Q: A tryptophan stands out among the helices at this site on the target, an antitoxin. How does the binder, a 91-residue minibinder, sit against it?
Target sequence: MTIDWGHLKTPEELLEEKRQLVRQQRREAYGVESLPLYMEAQYEAAKTGQPADLTEWVAKVDEIVARYPMP
Starting binder sequence: LIRRIIRWLRRLARRNKELYDSADEDELSDYEIIVYLGNYYFAMSVVRALEAGNTDGIAGIIETIYSNNAKILRKHPDLFREYLEIKRGLQ

Structure prediction before any mutation:
């Protein structure tokens, strides 16, 4: 019996693949869900001359992180 | 002047995109990484507005972008000098 070493992935490689999938899911959600909140906060900051209020953006990012936990 | 602002914005956007694409999640928090993405899109949204002929509030927008990109500008004196030239031109 022989193992085809060219097709086997180590446990470390399998974990990294799962982590990369989570990163991809998070980054996709960041672009769709969190980006509009960032943009609105930054445009308001530019209008008022005040620091941006990123409270809603932080809450959305926390929600996304919890939705796609890192293995 | 407007073309100079657009070029400056595109260069800043590119630096933020590069940092976002290359971000090491073992060294940076997700918040730090996502700020790069936000800075990229904000700068590019201003580019699109300027290309459409909309200069409303541009002086305040430039100051916001300067503030958000302070770390990058400290590492890139050429981009900081361009900001100073843009600021002078807006007076």

A: That is target Trp57, and binder Tyr31, Ile34 and Val35 gather around it from helix 2. The same helix runs on past target Leu35, Met39 and Tyr43. Binder helix 3 meets target Gln42 and Ala46, while helix 1 and the following loop face target Arg23 and Arg27. Every structure and every effect on binding here is computed rather than measured.

Q: With the starting design as the reference, is the binder mutation p.Tyr41Lys bad news for binding?

A: No, it is predicted to be neither good nor bad, so the reference stays. Binder Tyr41, in helix 2, rests against target Leu35. Lysine keeps that contact and also reaches target Met39, while binder Ile61 meets target Ala46. The long hydrocarbon stem of lysine can probably stand in for the ring.

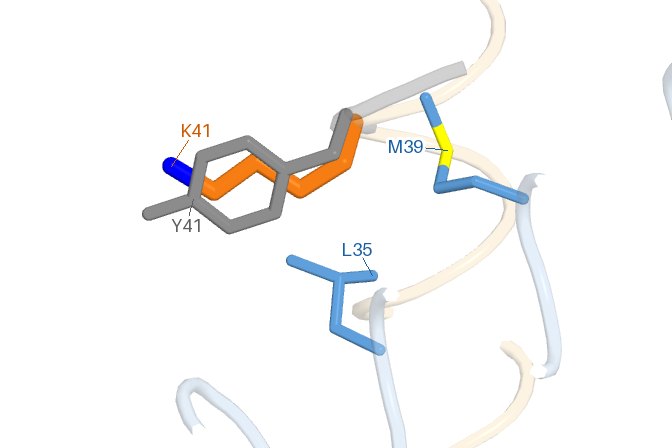
Binder p.Tyr41Lys with target Leu35 and Met39, showing the old side chain in gray, the new one in orange and target residues in blue. The close-ups each come from a single predicted structure, whose polar contacts are dashed; some don't hold up in repeat predictions, and the text doesn't count them.

Q: If p.Ala49Arg were made, would binding to the target suffer?

A: No, predicted binding would actually improve, and this variant becomes the reference. Binder Ala49, in helix 2, has no lasting contact with the target, whereas arginine lies against target Tyr43 and hydrogen bonds to it. Binder Val46 also gains contact with that tyrosine, and binder Ile61 with target Ala46. The benefit may come from the reach of arginine or from closer seating of this whole region.

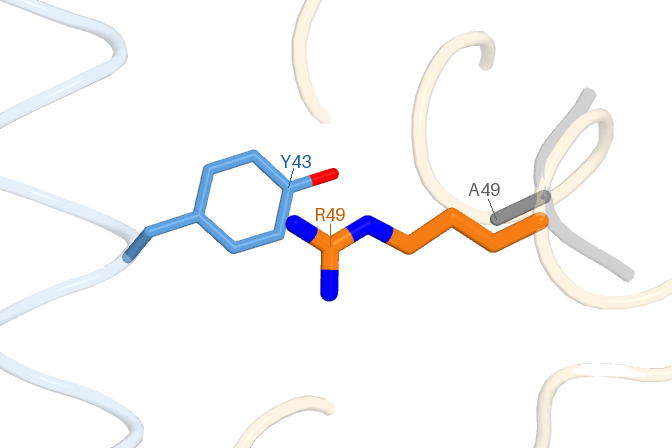
Binder p.Ala49Arg with target Tyr43.

Q: What does p.Tyr31Leu do to the strength of the complex?

A: It weakens the modelled complex. Binder Tyr31 spreads across target Trp57, Val58 and Val61 and hydrogen bonds to target Asp62. Leucine still meets Trp57 and Val61 but loses Val58 and the hydrogen bond. This spot seems to suit a broad ring with a polar tip.

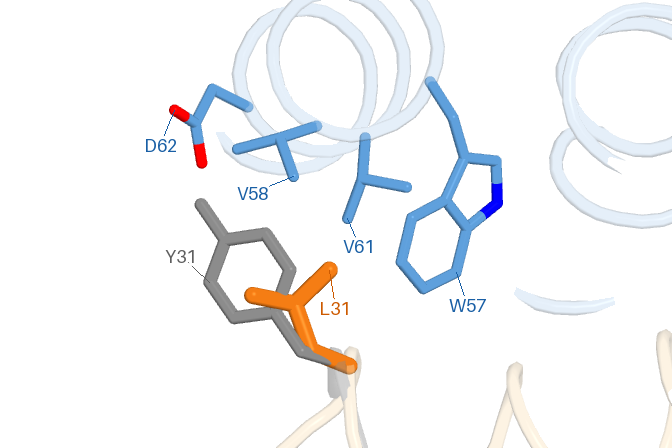
Binder p.Tyr31Leu with target Trp57, Val58, Val61 and Asp62.

Q: May I ask whether p.Thr64Leu is bad news for binding?

A: Yes, the prediction is bad news. Binder Thr64, in helix 3, touches target Ala46 and hydrogen bonds to its backbone. Leucine lies against target Gln42, Ala45 and Ala46, but its side chain cannot make that bond, and binder Ile61 loses contact with Ala46. Wider packing apparently does not repay the loss of a small polar anchor.

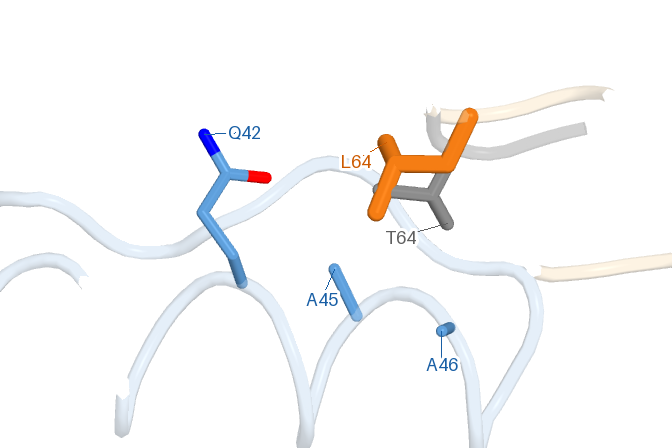
Binder p.Thr64Leu with target Gln42, Ala45 and Ala46.

Q: Would binding suffer with p.Asn68Leu?

A: Yes, it is expected to suffer badly. Binder Asn68, in helix 3, hydrogen bonds to target Gln42. Leucine merely rests against that glutamine, and binder Ile61 again parts from target Ala46. A likely cost is that the glutamine's amide now faces a greasy group where it had a polar partner.

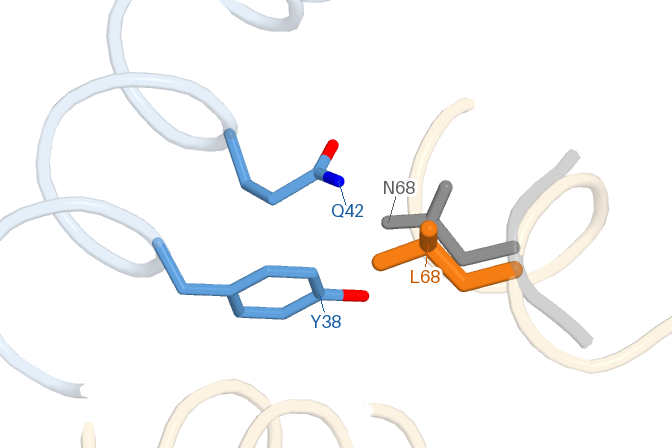
Binder p.Asn68Leu with target Tyr38 and Gln42.

Q: How does p.Arg49Val affect the strength of the complex?

A: It greatly weakens it in the prediction. Binder Arg49 has its hydrogen bond and packing with target Tyr43, but with valine the binder cannot be placed reliably, so there are no new contacts to read. Losing the arginine is unlikely to be the whole story, since alanine here still allows a defined complex. Valine branches close to the backbone, which may sit poorly in this helix.

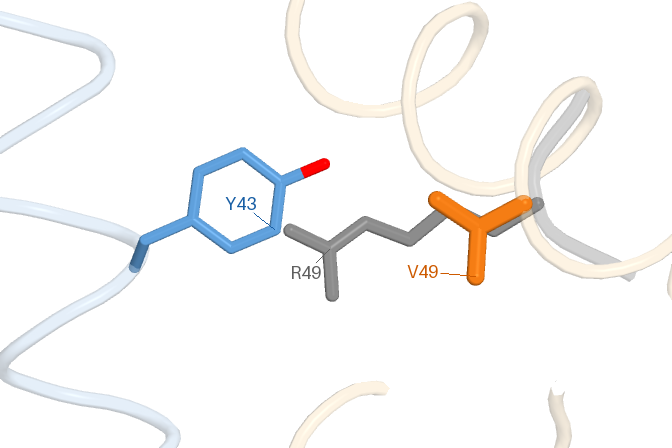
Binder p.Arg49Val with target Tyr43.

Q: Is p.Arg49Phe bad news for the binder?

A: Yes, very bad news for predicted binding. An aromatic ring could in principle stack on target Tyr43 where the arginine lies, but no trustworthy arrangement of the complex emerges. Perhaps a rigid ring cannot fit where a flexible chain can, though there are no contacts to confirm it.

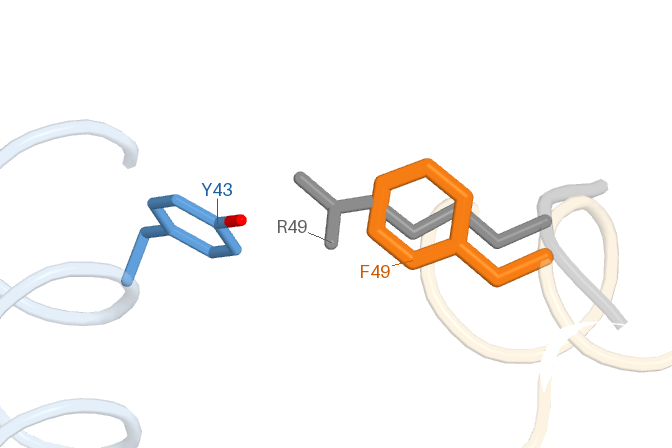
Binder p.Arg49Phe with target Tyr43.

Q: If p.Met44Ser were made, would binding suffer?

A: No, it is predicted to hold steady, and the reference keeps methionine. Binder position 44 is in helix 2, but neither side chain makes a persistent contact with the target. That probably explains why such a change in size and polarity matters so little.

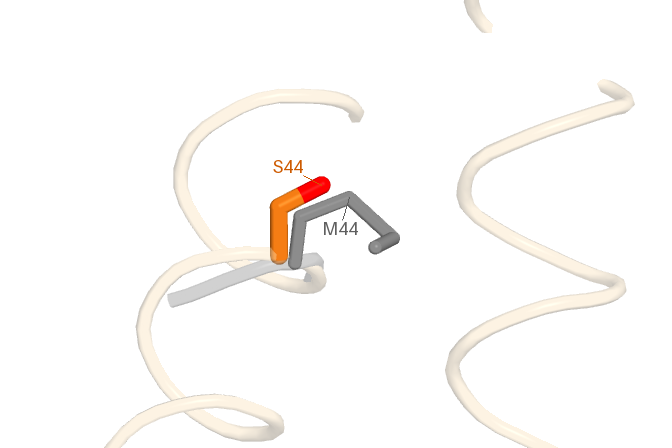
Binder p.Met44Ser, with no target residue near enough to be drawn.

Q: What does p.Tyr41Ile do to the complex?

A: It lowers its computed strength. In the present reference, binder Tyr41 lies against both Leu35 and Met39 of the target, and isoleucine retains only Met39. Since lysine keeps Leu35 and is tolerated, reaching that leucine may matter more than simply being hydrophobic.

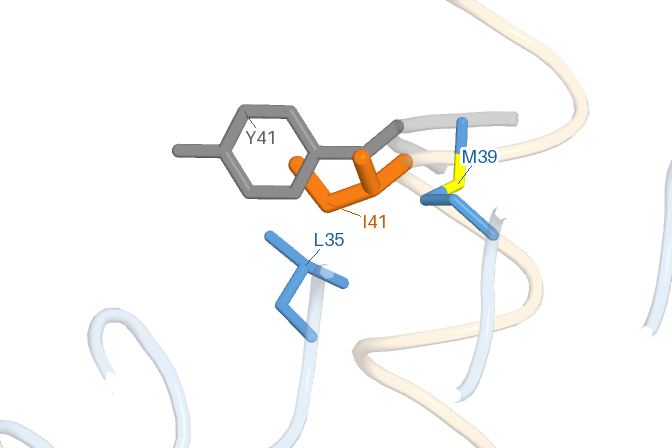
Binder p.Tyr41Ile with target Leu35 and Met39.

Q: I would like to ask whether p.Ile34Ala is bad news for binding.

A: No, it is very good news: predicted binding improves greatly, and this variant, which retains Arg49, becomes the reference. Binder Ile34 touches target Tyr30, Trp57 and Val61. Alanine gives up Val61 but keeps the aromatic neighbors, and binder Leu37 now settles against target Tyr30. The isoleucine may be too bulky, holding helix 2 away from a surface that a methyl group fits.

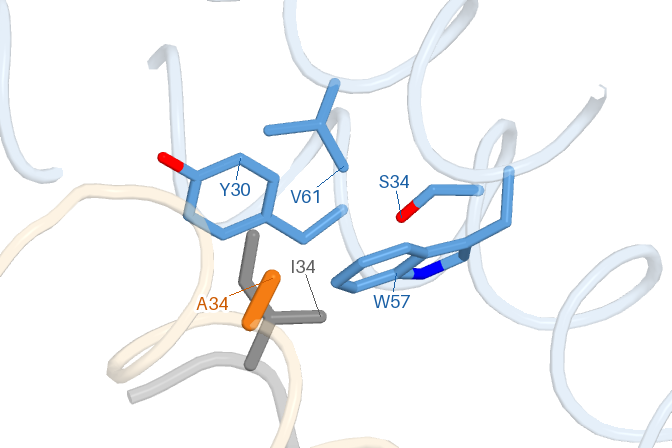
Binder p.Ile34Ala with target Tyr30, Ser34, Trp57 and Val61.

Q: Would p.Ser45Val make binding suffer?

A: Yes, modelled binding would suffer. Binder Ser45, in helix 2, hydrogen bonds to target Tyr43, while valine leans on target Met39 instead. Binder Val46 also loses its contact with Tyr43, binder Arg49 its hydrogen bond there, and binder Thr64 its bond to the backbone of target Ala46. The small hydroxyl side chain seems to help keep this neighborhood aligned.

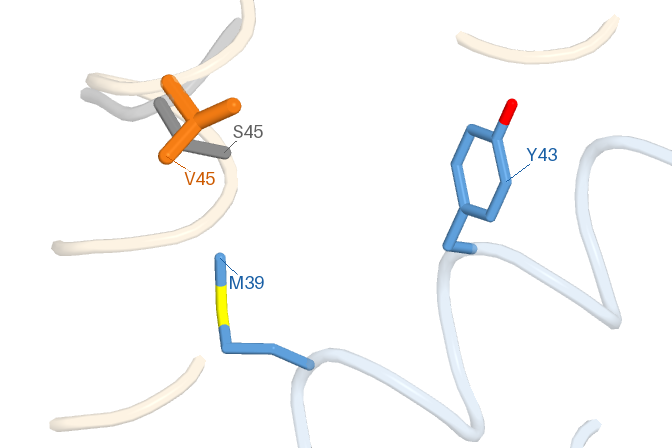
Binder p.Ser45Val with target Met39 and Tyr43.

Q: What happens to the strength of the complex with p.Gly38Tyr?

A: It is predicted to fall sharply. Binder Gly38, in helix 2, only grazes target Leu35, Tyr38 and Met39, and the tyrosine variant has no dependable bound position. The helix probably passes too close to the target here to admit a ring, so a residue with little contact can still matter for the room it leaves.

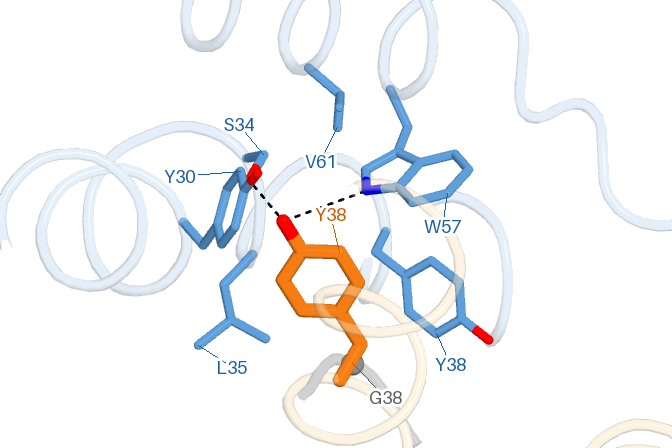
Binder p.Gly38Tyr with target Tyr30, Ser34, Leu35, Tyr38, Trp57 and Val61.

Q: Does p.Arg49Tyr spell bad news for binding?

A: Yes, predicted binding is worse. Tyrosine replaces neither the packing nor the hydrogen bond of arginine with target Tyr43. Binder Val46 also leaves Tyr43, and target Ala46 loses its contact with binder Ile61 and its hydrogen bond with binder Thr64. A new backbone hydrogen bond between binder Ala23 and target Arg23 does not appear to compensate. As with phenylalanine, a ring may disturb the fit here.

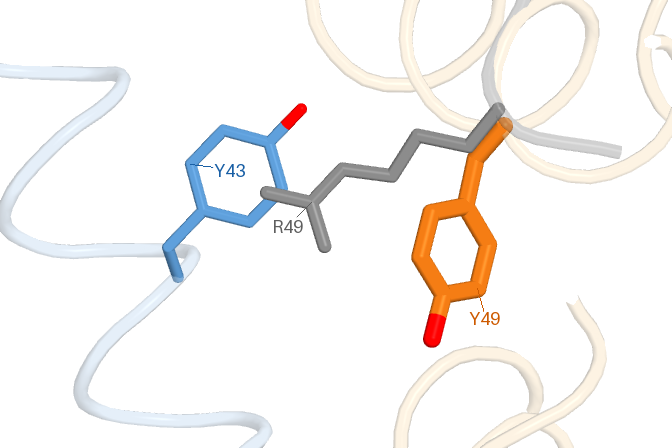
Binder p.Arg49Tyr with target Tyr43.

Q: If the binder carried p.Ile61Met, would binding suffer?

A: No, it would be expected to hold steady, so isoleucine stays. Binder Ile61, in helix 3, touches target Ala46. Methionine turns to target Tyr43 instead, while binder Val46 loses contact with that ring. This looks like an even exchange of hydrophobic contacts.

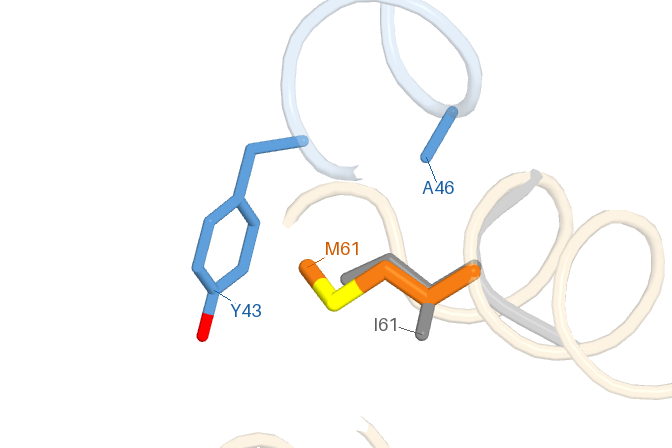
Binder p.Ile61Met with target Tyr43 and Ala46.

Q: What does p.Val35Gly do to the strength of the complex?

A: It strengthens the modelled complex, and joins Arg49 and Ala34 in the new reference. Binder Val35 presses against target Trp57, whereas glycine only brushes target Tyr38 and Trp57. Elsewhere, binder Ala23 gains a backbone hydrogen bond to target Arg23, and binder Thr64 meets target Gln42. Glycine usually costs a helix some stability, but removing bulk beside the tryptophan may let the whole binder sit better.

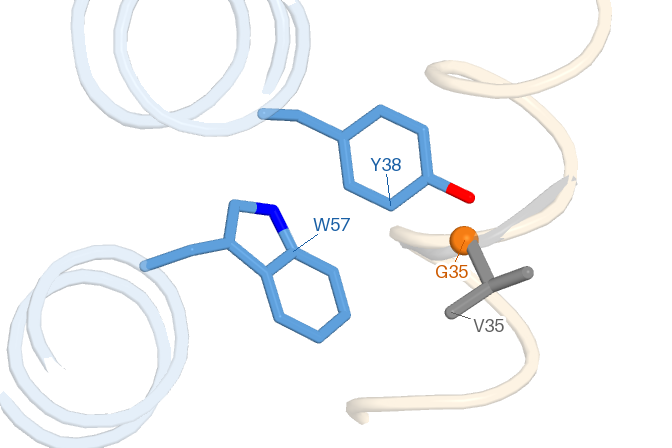
Binder p.Val35Gly with target Tyr38 and Trp57.

Q: Would you call p.Arg49Gly bad news for binding?

A: No, neither good nor bad in the prediction, and the reference keeps arginine. Glycine gives up the packing and hydrogen bond with target Tyr43, and binder Val46 loses that neighbor too. Those contacts therefore seem dispensable in this reference. The results for valine, phenylalanine and tyrosine may owe more to what they add than to what they remove, although they are compared with earlier references.

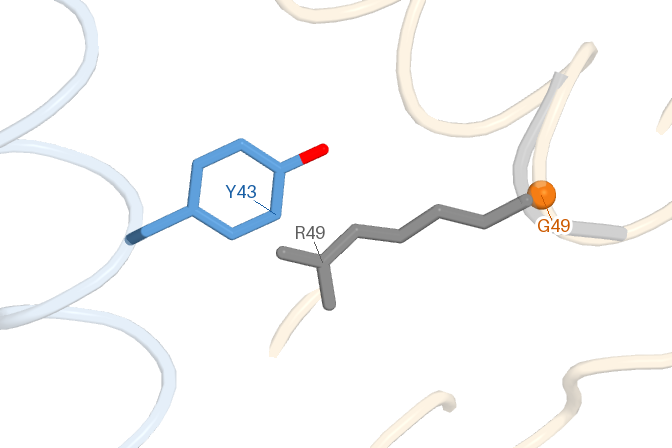
Binder p.Arg49Gly with target Tyr43.

Q: If p.Phe42Met were made, would binding to the target suffer?

A: No, computed binding would stay about level, leaving the reference unchanged. Binder Phe42, in helix 2, covers target Met39, Gln42 and Tyr43. Methionine keeps Gln42 and Tyr43, and binder Ile61 also comes against that tyrosine. A flexible hydrophobic chain seems able to do much of the ring's work.

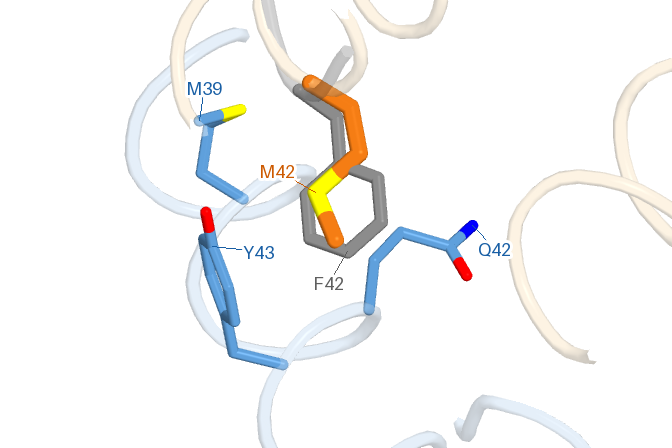
Binder p.Phe42Met with target Met39, Gln42 and Tyr43.

Q: What does p.Ser67Arg do to the strength of the complex?

A: Nothing notable is predicted, so serine remains. Binder Ser67, in helix 3, has no regular partner on the target, and arginine only skims target Gly49, Gln50 and Pro51. With no salt bridge or firm packing, the extra reach apparently adds little.

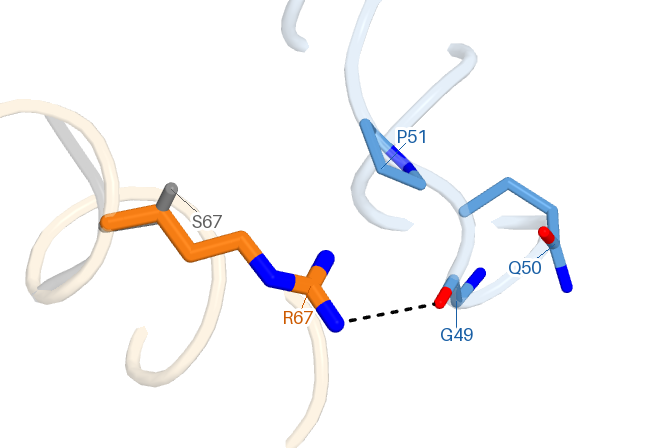
Binder p.Ser67Arg with target Gly49, Gln50 and Pro51.

Q: Is p.Ile33Asp bad news for binding?

A: Yes, it is predicted to weaken binding. Binder Ile33, in helix 2, makes only glancing contact with target Arg27 and Tyr30. Aspartate forms salt bridges with target Arg23 and Arg27 and lies against Tyr30, to which binder Asp30 gains a hydrogen bond. However, binder Glu25 loses its salt bridge to Arg27, and backbone hydrogen bonding with Arg23 shifts from binder Asp21 and Ala23 to binder Ser22. The new charge may compete for arginines that already have partners.

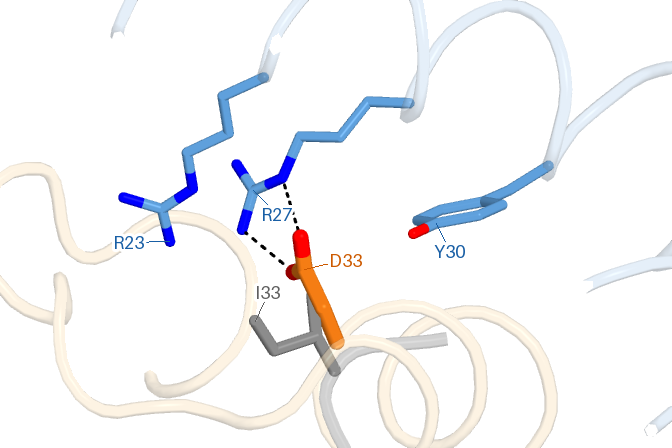
Binder p.Ile33Asp with target Arg23, Arg27 and Tyr30.

Q: Which variant ranks best overall?

A: The one combining p.Ile34Ala, p.Val35Gly and p.Ala49Arg. Its predicted binding is far better than that of the starting design, and its interface is modelled with confidence.
Its sequence is: LIRRIIRWLRRLARRNKELYDSADEDELSDYEIAGYLGNYYFAMSVVRRLEAGNTDGIAGIIETIYSNNAKILRKHPDLFREYLEIKRGLQ

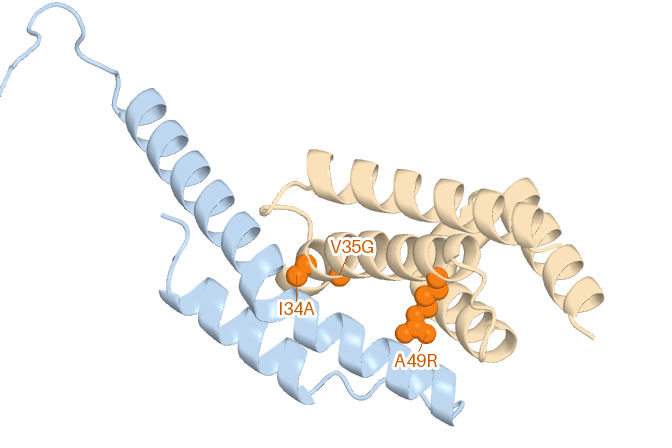
The whole final complex, with the target in pale blue, the binder in pale orange and the side chains that differ from the start as orange spheres.

Q: What, then, does this target want from a binder?

A: The predictions favor a helix with small residues where it passes target Tyr30, Tyr38 and Trp57: alanine at binder position 34 and glycine at 35 and 38. Larger side chains flank that stretch. Binder Tyr31 covers the patch around target Trp57 and bonds to target Asp62, binder position 41 takes tyrosine or lysine to reach target Leu35, and binder position 42 takes phenylalanine or methionine.

They also favor compact polar partners: binder Ser45 for target Tyr43, binder Thr64 for the backbone of target Ala46, and especially binder Asn68 for target Gln42. At binder position 49, arginine improves on alanine, though glycine does about as well as arginine in the best variant. At the other end of the site, binder Glu25, Asp26 and Asp30 pair with the target's cluster of Arg19, Arg23, Arg26 and Arg27, although no variant isolates their worth.

The predictions disfavor a ring at binder position 38, valine or an aromatic ring at 49, shorter aliphatic chains at 31 and 41, hydrophobic replacements at 45, 64 and 68, and an extra acid at 33. On this surface, leaving room and preserving well-placed hydrogen bonds appear to count for more than simply adding contacts.